Client: The target is an archaeal inosine-5'-monophosphate dehydrogenase: MYRVKTGFTVGDAMTLNPITISPDKTLREAGKIMAKEHVGALLVKEQEKIVGILTEQDIVRKAVAVLGNPANRKIKEIMATELVTTTPEEDIFEAIRIMRDYNIRHLPVLHENKFIGLVTLKDILKIEPDLYEILVENIELREAERKPVK
The starting minibinder is: PTLEEVPIMVMAHEVAKKSRRKNLSSLEAKKEYGLKTLRERIKEQGLTESEQEILYTEFEKAWNRQ

This is the structural model for those sequences.
């Protein structure tokens, strides 16, 4: 946890109105939406509640790499259900720390208990081109020091 | 840079960027606003003398690159 706040927030970097999909849809259907909308993750919504997140990486690593007939499998079979979230007011360095600590690259964003956006490591790295090298260097330094907590 | 220095460097760039975007009459007025913001951040976050030195140095670098 960082003592100093940078002043750049999750709200500065996030994408609003993340796309949702039913857990009963297929991975093919998810992939078509990701391709059409140019997004790497979808929030999974059931009965007006967000129940998970599905990423392109999940599809590759949890379905394509290990399952027979992966395109016809249901999203609920491979989606992540333990959601780690953030808020628009959170500092970008705290968001980076969370992403590293949980080994994720996509963070759902909550405002007043509603999912309003999605922030990605790529979004944060692009917030200011002049900061790109500084931010990448910080991530590399933390990789050398970081041990997973189980 | 050290892990503790990086947030200070990013803060300097944030202040420089947002200050240049202020609707003020001159570039000098925008920079003065940025310097005032740095002083406020120093007080609010309790920055040490070494952190302040980094902050001002990085602010000048970021300012002159824009």
């Amino acid at each position: 946890m960082y003592r100093v706040k940078t002043g750049f927030t999750v709200g500065d970097a996030m994408t609003l109105n993340p796309i949702t999909i039913s857990p009963d849809k297929t991975l093919r259907e998810a992939g078509k939406i990701m391709a059409k909308e140019h997004v790497g993750a979808l929030l999974v919504k059931e009965q007006e509640k967000i129940v998970g997140i599905l990423t392109e990486q999940d599809i590759v690593r949890k379905a394509v790499a290990v399952l027979g007939n992966p395109a016809n499998r249901k999203i609920k079979e491979i989606m992540a259900t333990e959601l780690v979230t953030t808020t628009p007011e959170e500092d970008i360095f705290e968001a980076i720390r969370i992403m590293r600590d949980y080994n994720i690259r996509h963070l759902p964003v909550l405002h007043e208990n509603k999912f309003i956006g999605l922030v990605t490591l790529k979004d944060i790295l692009k917030i200011e081109p002049d900061l790109y090298e500084i931010l990448v260097e910080n991530i590399e330094l933390r990789e050398a020091e970081r041990k997973p907590v189980k | 840079p050290t892990l503790e220095e990086v947030p200070i460097m990013v803060m300097a760039h944030e202040v420089a960027k947002k200050s240049r975007r202020k609707n003020l009459s001159s570039l000098e007025a925008k920079k003065e606003y940025g310097l005032k913001t740095l002083r406020e951040r120093i007080k609010e976050q309790g920055l040490t003398e070494s952190e302040q030195e980094i902050l001002y140095t990085e602010f000048e670098k970021a300012w002159n690159r824009q």
Where do they meet?

Consultant: The binder's first helix lies across target Val4, Thr6, Phe8, Phe93, Leu131 and Ile134, flanked by salt bridges to target Arg3, Asp12, Glu128 and Asp130. Every structure and binding effect here comes from computation, not experiment.

Client: What does changing the binder's valine 6 to leucine, isoleucine 8 to tryptophan and glutamate 51 to proline do?

Consultant: It severely impairs predicted binding, leaving no reliable complex. Originally, binder Val6 touches target Phe93 and Asn138, Ile8 touches target Val4, and Glu51 pairs with target Arg3. Proline removes that charge and may disrupt the third helix, but any of the three could be responsible.

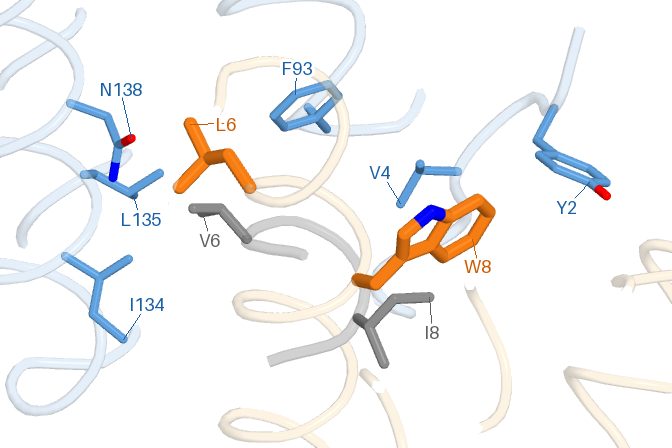
Valine 6 to leucine and isoleucine 8 to tryptophan near target Val4 and Phe93, with old side chains gray, new ones orange and target residues blue. In every panel, a dashed line is a polar contact in that particular model; the text follows the consensus of the predictions, so the two can differ.

Client: How does the mutant with glutamate 14 to lysine and glutamine 45 to phenylalanine bind?

Consultant: Far more weakly, by prediction, with its placement uncertain. Lysine reverses a charge beside target Gly7 and Phe8, while phenylalanine cannot reproduce binder Gln45's side-chain hydrogen bond to the target's Lys5 backbone.

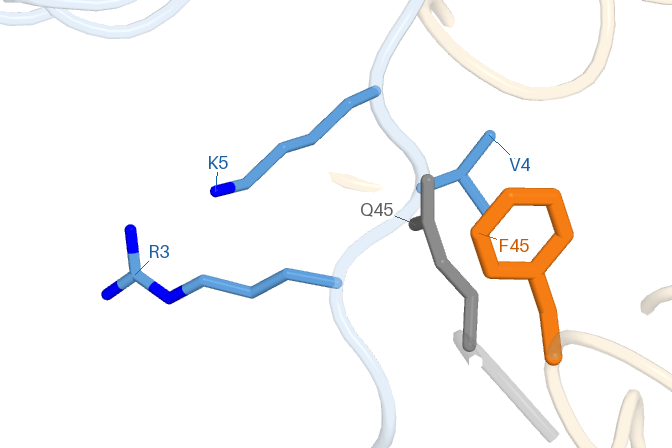
Glutamine 45 to phenylalanine near target Arg3, Val4 and Lys5.

Client: Is proline 7 to arginine with glutamate 51 to aspartate an improvement?

Consultant: No, a large predicted step backward, without a dependable structure. Binder Pro7 rests against target Tyr2, Val4 and Phe93, probably a poor place for a charge. Aspartate may also be too short to reach target Arg3.

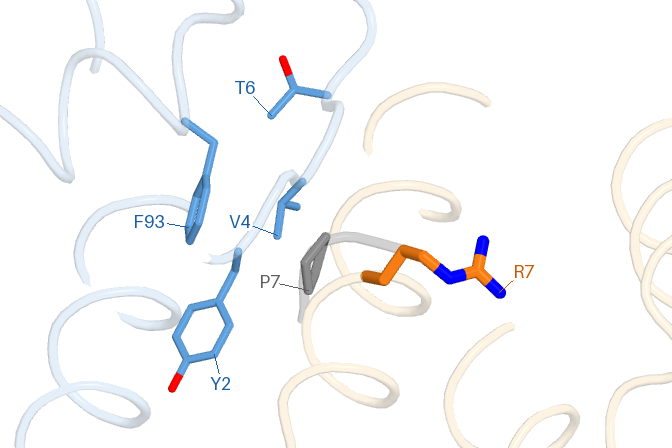
Proline 7 to arginine near target Tyr2, Val4 and Phe93.

Client: Do valine 6 to glutamine and proline 7 to tryptophan tighten or loosen binding?

Consultant: They are expected to loosen it greatly, and no convincing complex emerges. Both original residues touch target Phe93; glutamine may be too polar there, or tryptophan too bulky.

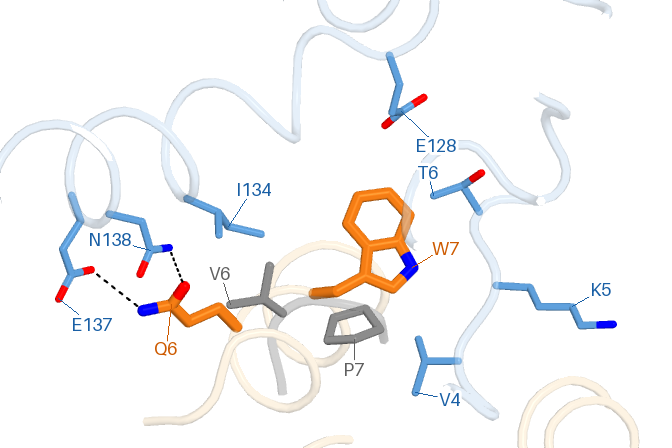
Valine 6 to glutamine and proline 7 to tryptophan, with target Val4, Thr6 and Asn138.

Client: Following methionine 9 to threonine, arginine 41 to glutamine and leucine 47 to alanine, how does the binder compare?

Consultant: Its modelled binding is much worse and its position unresolved. Binder Met9 and Leu47 cover target Ile134 and Val4 respectively, so shortening them plausibly costs hydrophobic contact. Binder Arg41 only grazes the target.

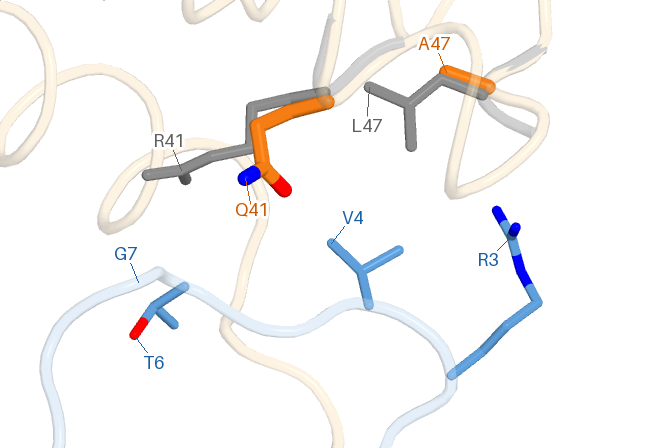
Leucine 47 to alanine and arginine 41 to glutamine, overlaid on the earlier pose near target Val4, Thr6 and Gly7.

Client: With valine 6 to isoleucine, proline 7 to isoleucine and glutamate 14 to leucine, does it become less sticky?

Consultant: No, it is predicted to be stickier, and this becomes the running best. Binder Ile6 keeps valine's partners, while Ile7 keeps proline's and adds target Lys5 and Thr6. Binder Leu14 leaves target Gly7 but retains Phe8 and reaches Ile92, Ile127 and Leu131. Fuller nonpolar packing may explain the gain, though no substitution is isolated.

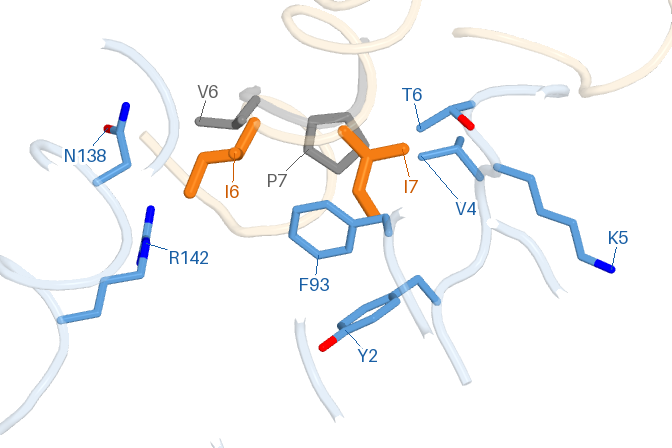
Proline 7 and valine 6, each to isoleucine, near target Tyr2, Val4, Phe93 and Asn138.

Client: What do methionine 11 to leucine and lysine 17 to tyrosine do to that design?

Consultant: They sharply impair computed binding. Binder Leu11 still touches target Thr6. Binder Tyr17 lies against target Glu128 and Pro129 but loses lysine's salt bridge to Glu128. Either that loss or leucine's branched shape could matter.

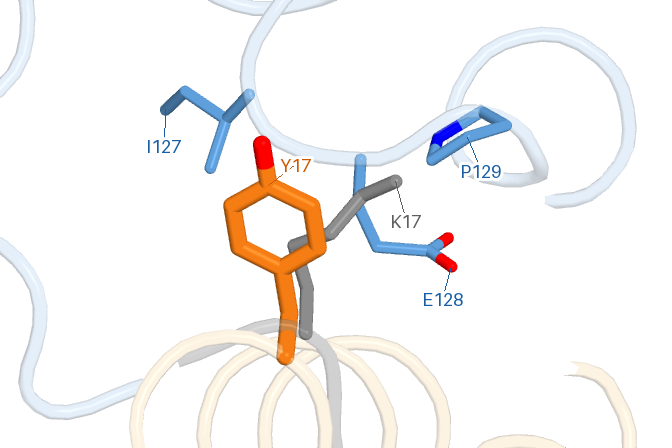
Lysine 17 to tyrosine near target Glu128 and Pro129.

Client: How does the mutant with leucine 3 to asparagine and leucine 14 back to glutamate bind?

Consultant: More tightly, by prediction, making it the running best. Binder Asn3 trades contact with target Arg142 for Phe93 and hydrogen-bonds to Tyr2. Binder Glu14 returns to target Gly7 and Phe8, while binder His13 gains a hydrogen bond to target Asp130. Leucine's extra hydrophobic contacts at position 14 appear dispensable.

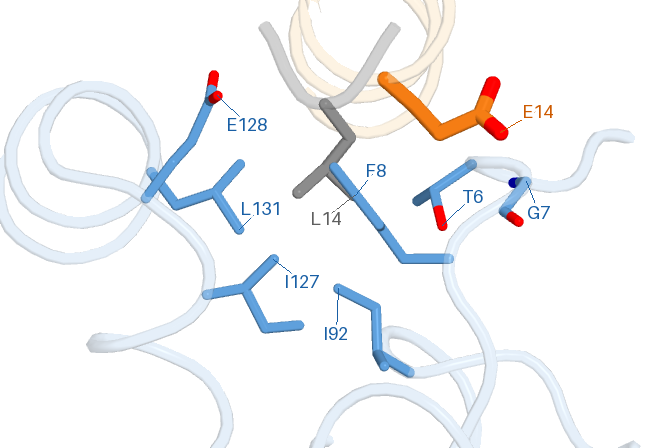
Leucine 14 to glutamate near target Gly7, Phe8, Ile127 and Leu131.

Client: Is glutamate 4 to aspartate with glutamate 14 to phenylalanine an improvement?

Consultant: No, a predicted step backward. Binder Asp4 adds a salt bridge to target Arg3, and Phe14 reaches target Ile92, Ile127 and Leu131. However, binder Asn3 loses its hydrogen bond to target Tyr2 and its contact with Phe93, which may outweigh those additions.

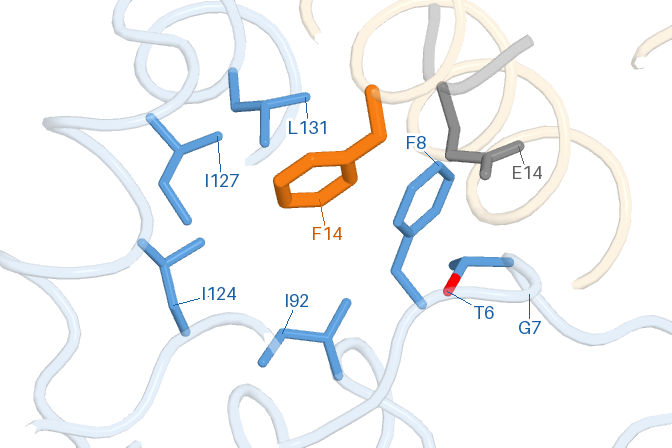
Glutamate 14 to phenylalanine near target Phe8, Ile92, Ile127 and Leu131.

Client: Do methionine 9 to isoleucine and glutamate 14 to arginine tighten or loosen binding?

Consultant: They loosen it drastically in the prediction, which gives no trustworthy arrangement. Isoleucine may fit target Ile134 less well than flexible methionine. Arginine, like lysine earlier, puts a positive charge near target Phe8, a likely liability, though neither appears alone.

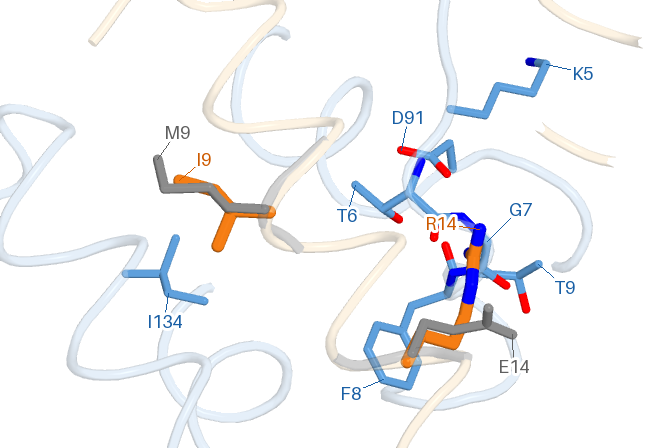
Glutamate 14 to arginine and methionine 9 to isoleucine, overlaid on the earlier pose near target Gly7, Phe8 and Ile134.

Client: Following lysine 17 to tyrosine and glycine 46 to serine, how does it compare?

Consultant: It is expected to bind comparably, so the running best stands. Binder Tyr17 keeps lysine's contacts with target Phe8, Glu128 and the Ile127 backbone, and Ser46 makes a backbone hydrogen bond to target Arg3. Tyrosine can evidently be tolerated, casting suspicion on Leu11 in the earlier mutant, although the backgrounds differ.

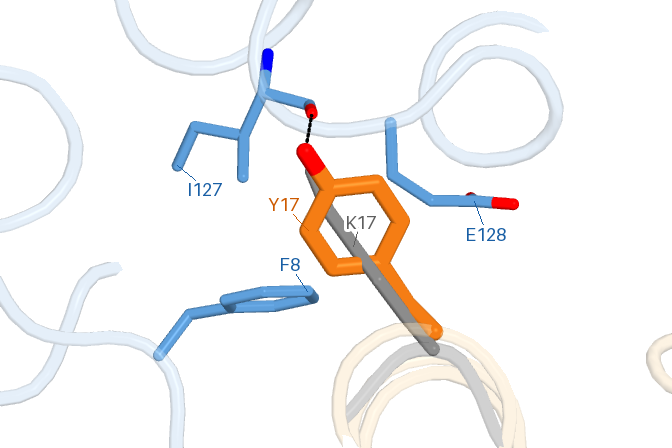
Lysine 17 to tyrosine near target Phe8, Ile127 and Glu128.

Client: With methionine 11 to valine and glutamate 14 to glutamine, does it become less sticky?

Consultant: Yes, far less sticky, by prediction. Binder Val11 scarcely reaches target Thr6, and Gln14 leaves target Gly7 and Phe8 to hydrogen-bond with Glu128. Binder Val10 also loses target Thr6 and Phe8, suggesting the helix slips.

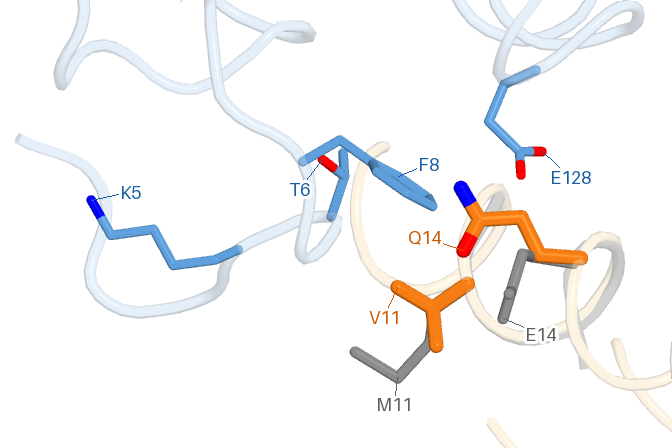
Glutamate 14 to glutamine and methionine 11 to valine near target Thr6, Phe8 and Glu128, with the old binder overlaid on the new pose.

Client: What do glycine 34 to alanine and arginine 65 to lysine do?

Consultant: They enhance predicted binding, and this mutant becomes the running best. Binder Lys65 keeps arginine's salt bridge to target Asp130 but drops the one to Glu133, while binder Lys18 gains contact with target Gly7 and Phe8. Position 34 makes no lasting target contact, so alanine may stabilize the second helix. The contacts alone don't settle the cause.

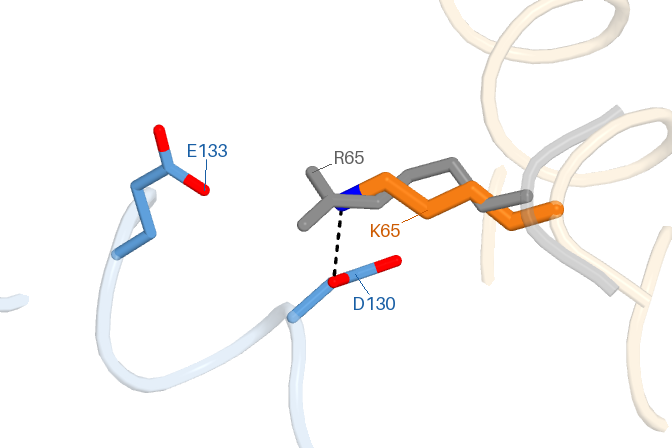
Arginine 65 to lysine near target Asp130 and Glu133.

Client: How does the mutant with glutamate 4 to aspartate, isoleucine 6 to alanine and glutamate 14 to leucine bind?

Consultant: Much more weakly, as modelled. Binder Asp4 still touches target Val4, but Ala6 loses target Ile139, and Asn3 lets go of target Tyr2 and Phe93. Binder Leu14 reaches target Ile127 and Leu131. Since an earlier improvement includes that leucine, the shorter side chains at 4 and 6 are likelier causes.

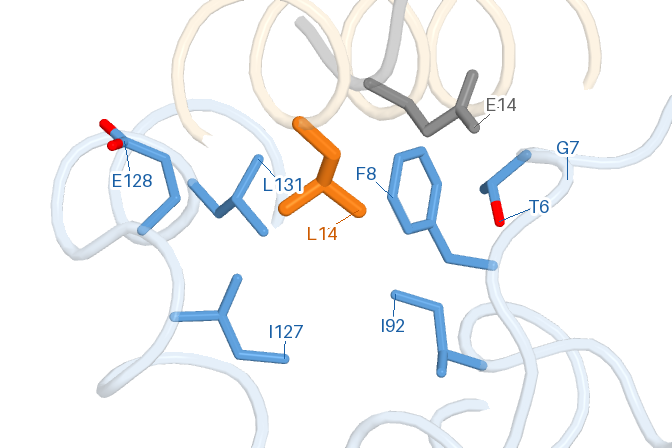
Glutamate 14 to leucine near target Phe8, Ile127 and Leu131.

Client: Is proline 1 to methionine with lysine 17 to histidine and threonine 37 to valine an improvement?

Consultant: No, it is predicted to be roughly equal and is not carried forward. Binder Met1 touches target Asn138 as proline does, and position 37 stays clear of the target. Binder His17 keeps target Phe8 but loses the bonds to Ile127 and Glu128, suggesting those are not essential.

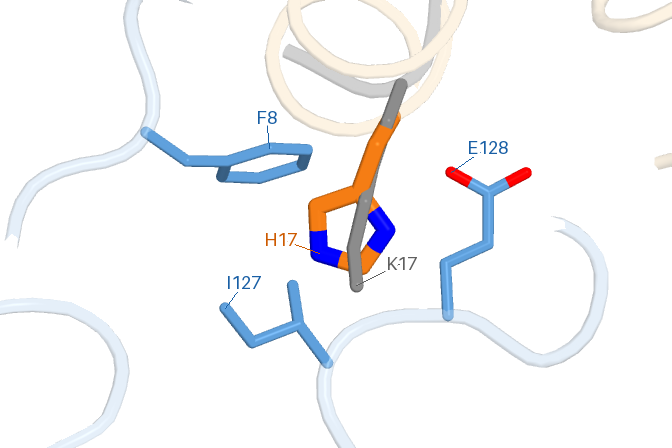
Lysine 17 to histidine near target Phe8, Ile127 and Glu128.

Client: Do alanine 12 to glycine and lysine 17 to histidine tighten or loosen binding?

Consultant: They loosen computed binding greatly. Binder His17 abandons target Phe8, Ile127 and Glu128 for a hydrogen bond to Asp130, and binder Val10, Met11 and Glu14 lose contacts along the target's Thr6–Phe8 loop. Histidine is tolerated in the previous mutant, so I suspect glycine destabilizes the first helix, despite making no steady target contact.

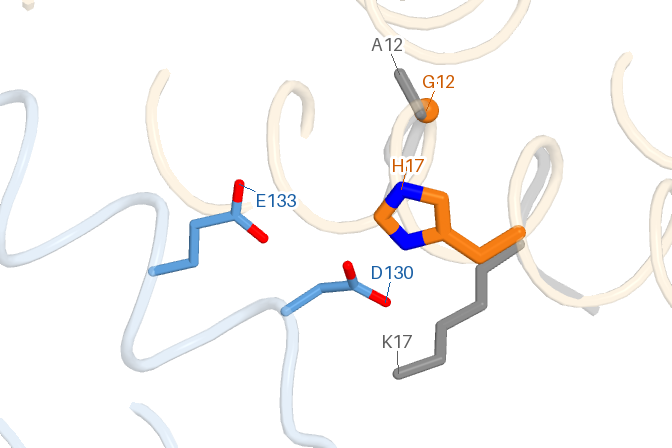
Lysine 17 to histidine and alanine 12 to glycine, with target Asp130 and Glu133 and the old binder overlaid on the new pose.

Client: Which design is best overall?

Consultant: The one carrying Asn3, Ile6, Ile7, Ala34 and Lys65, predicted to bind far better than the start, with a confidently modelled interface: PTNEEIIIMVMAHEVAKKSRRKNLSSLEAKKEYALKTLRERIKEQGLTESEQEILYTEFEKAWNKQ

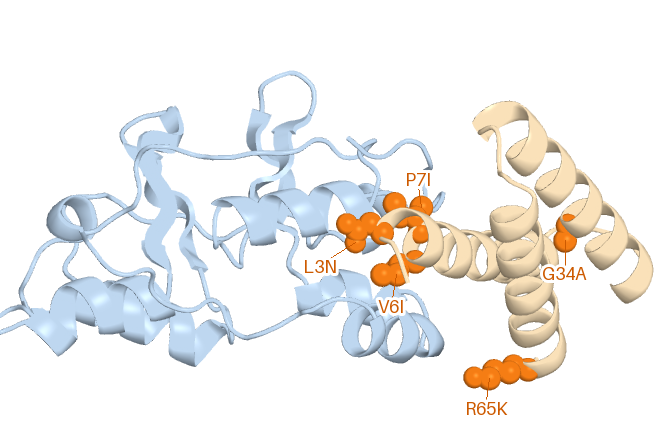
The final complex, with the target pale blue, the binder pale orange and side chains that differ from the start as orange spheres.

Client: What does this target want from a binder?

Consultant: The predictions favor a stable first helix with medium-sized hydrophobic side chains: isoleucines at 6 and 7 against target Phe93, Met9 on target Ile134, and Val10 and Met11 on target Thr6. Around these they favor polar partners: Asn3 for target Tyr2, Gln45 for the target's Lys5 backbone, Glu51 for target Arg3, and His13 and Lys65 for target Asp130. Binder position 14 does best as glutamate beside target Gly7 and Phe8, while 17 can accept lysine, tyrosine or histidine, seemingly when it still touches Phe8.

They disfavor charge or great bulk at binder position 7, positive charge at 14, shortening 4 or 6, replacing either methionine, and glycine or proline in mid-helix. These warnings come from combined substitutions, so each remains an inference.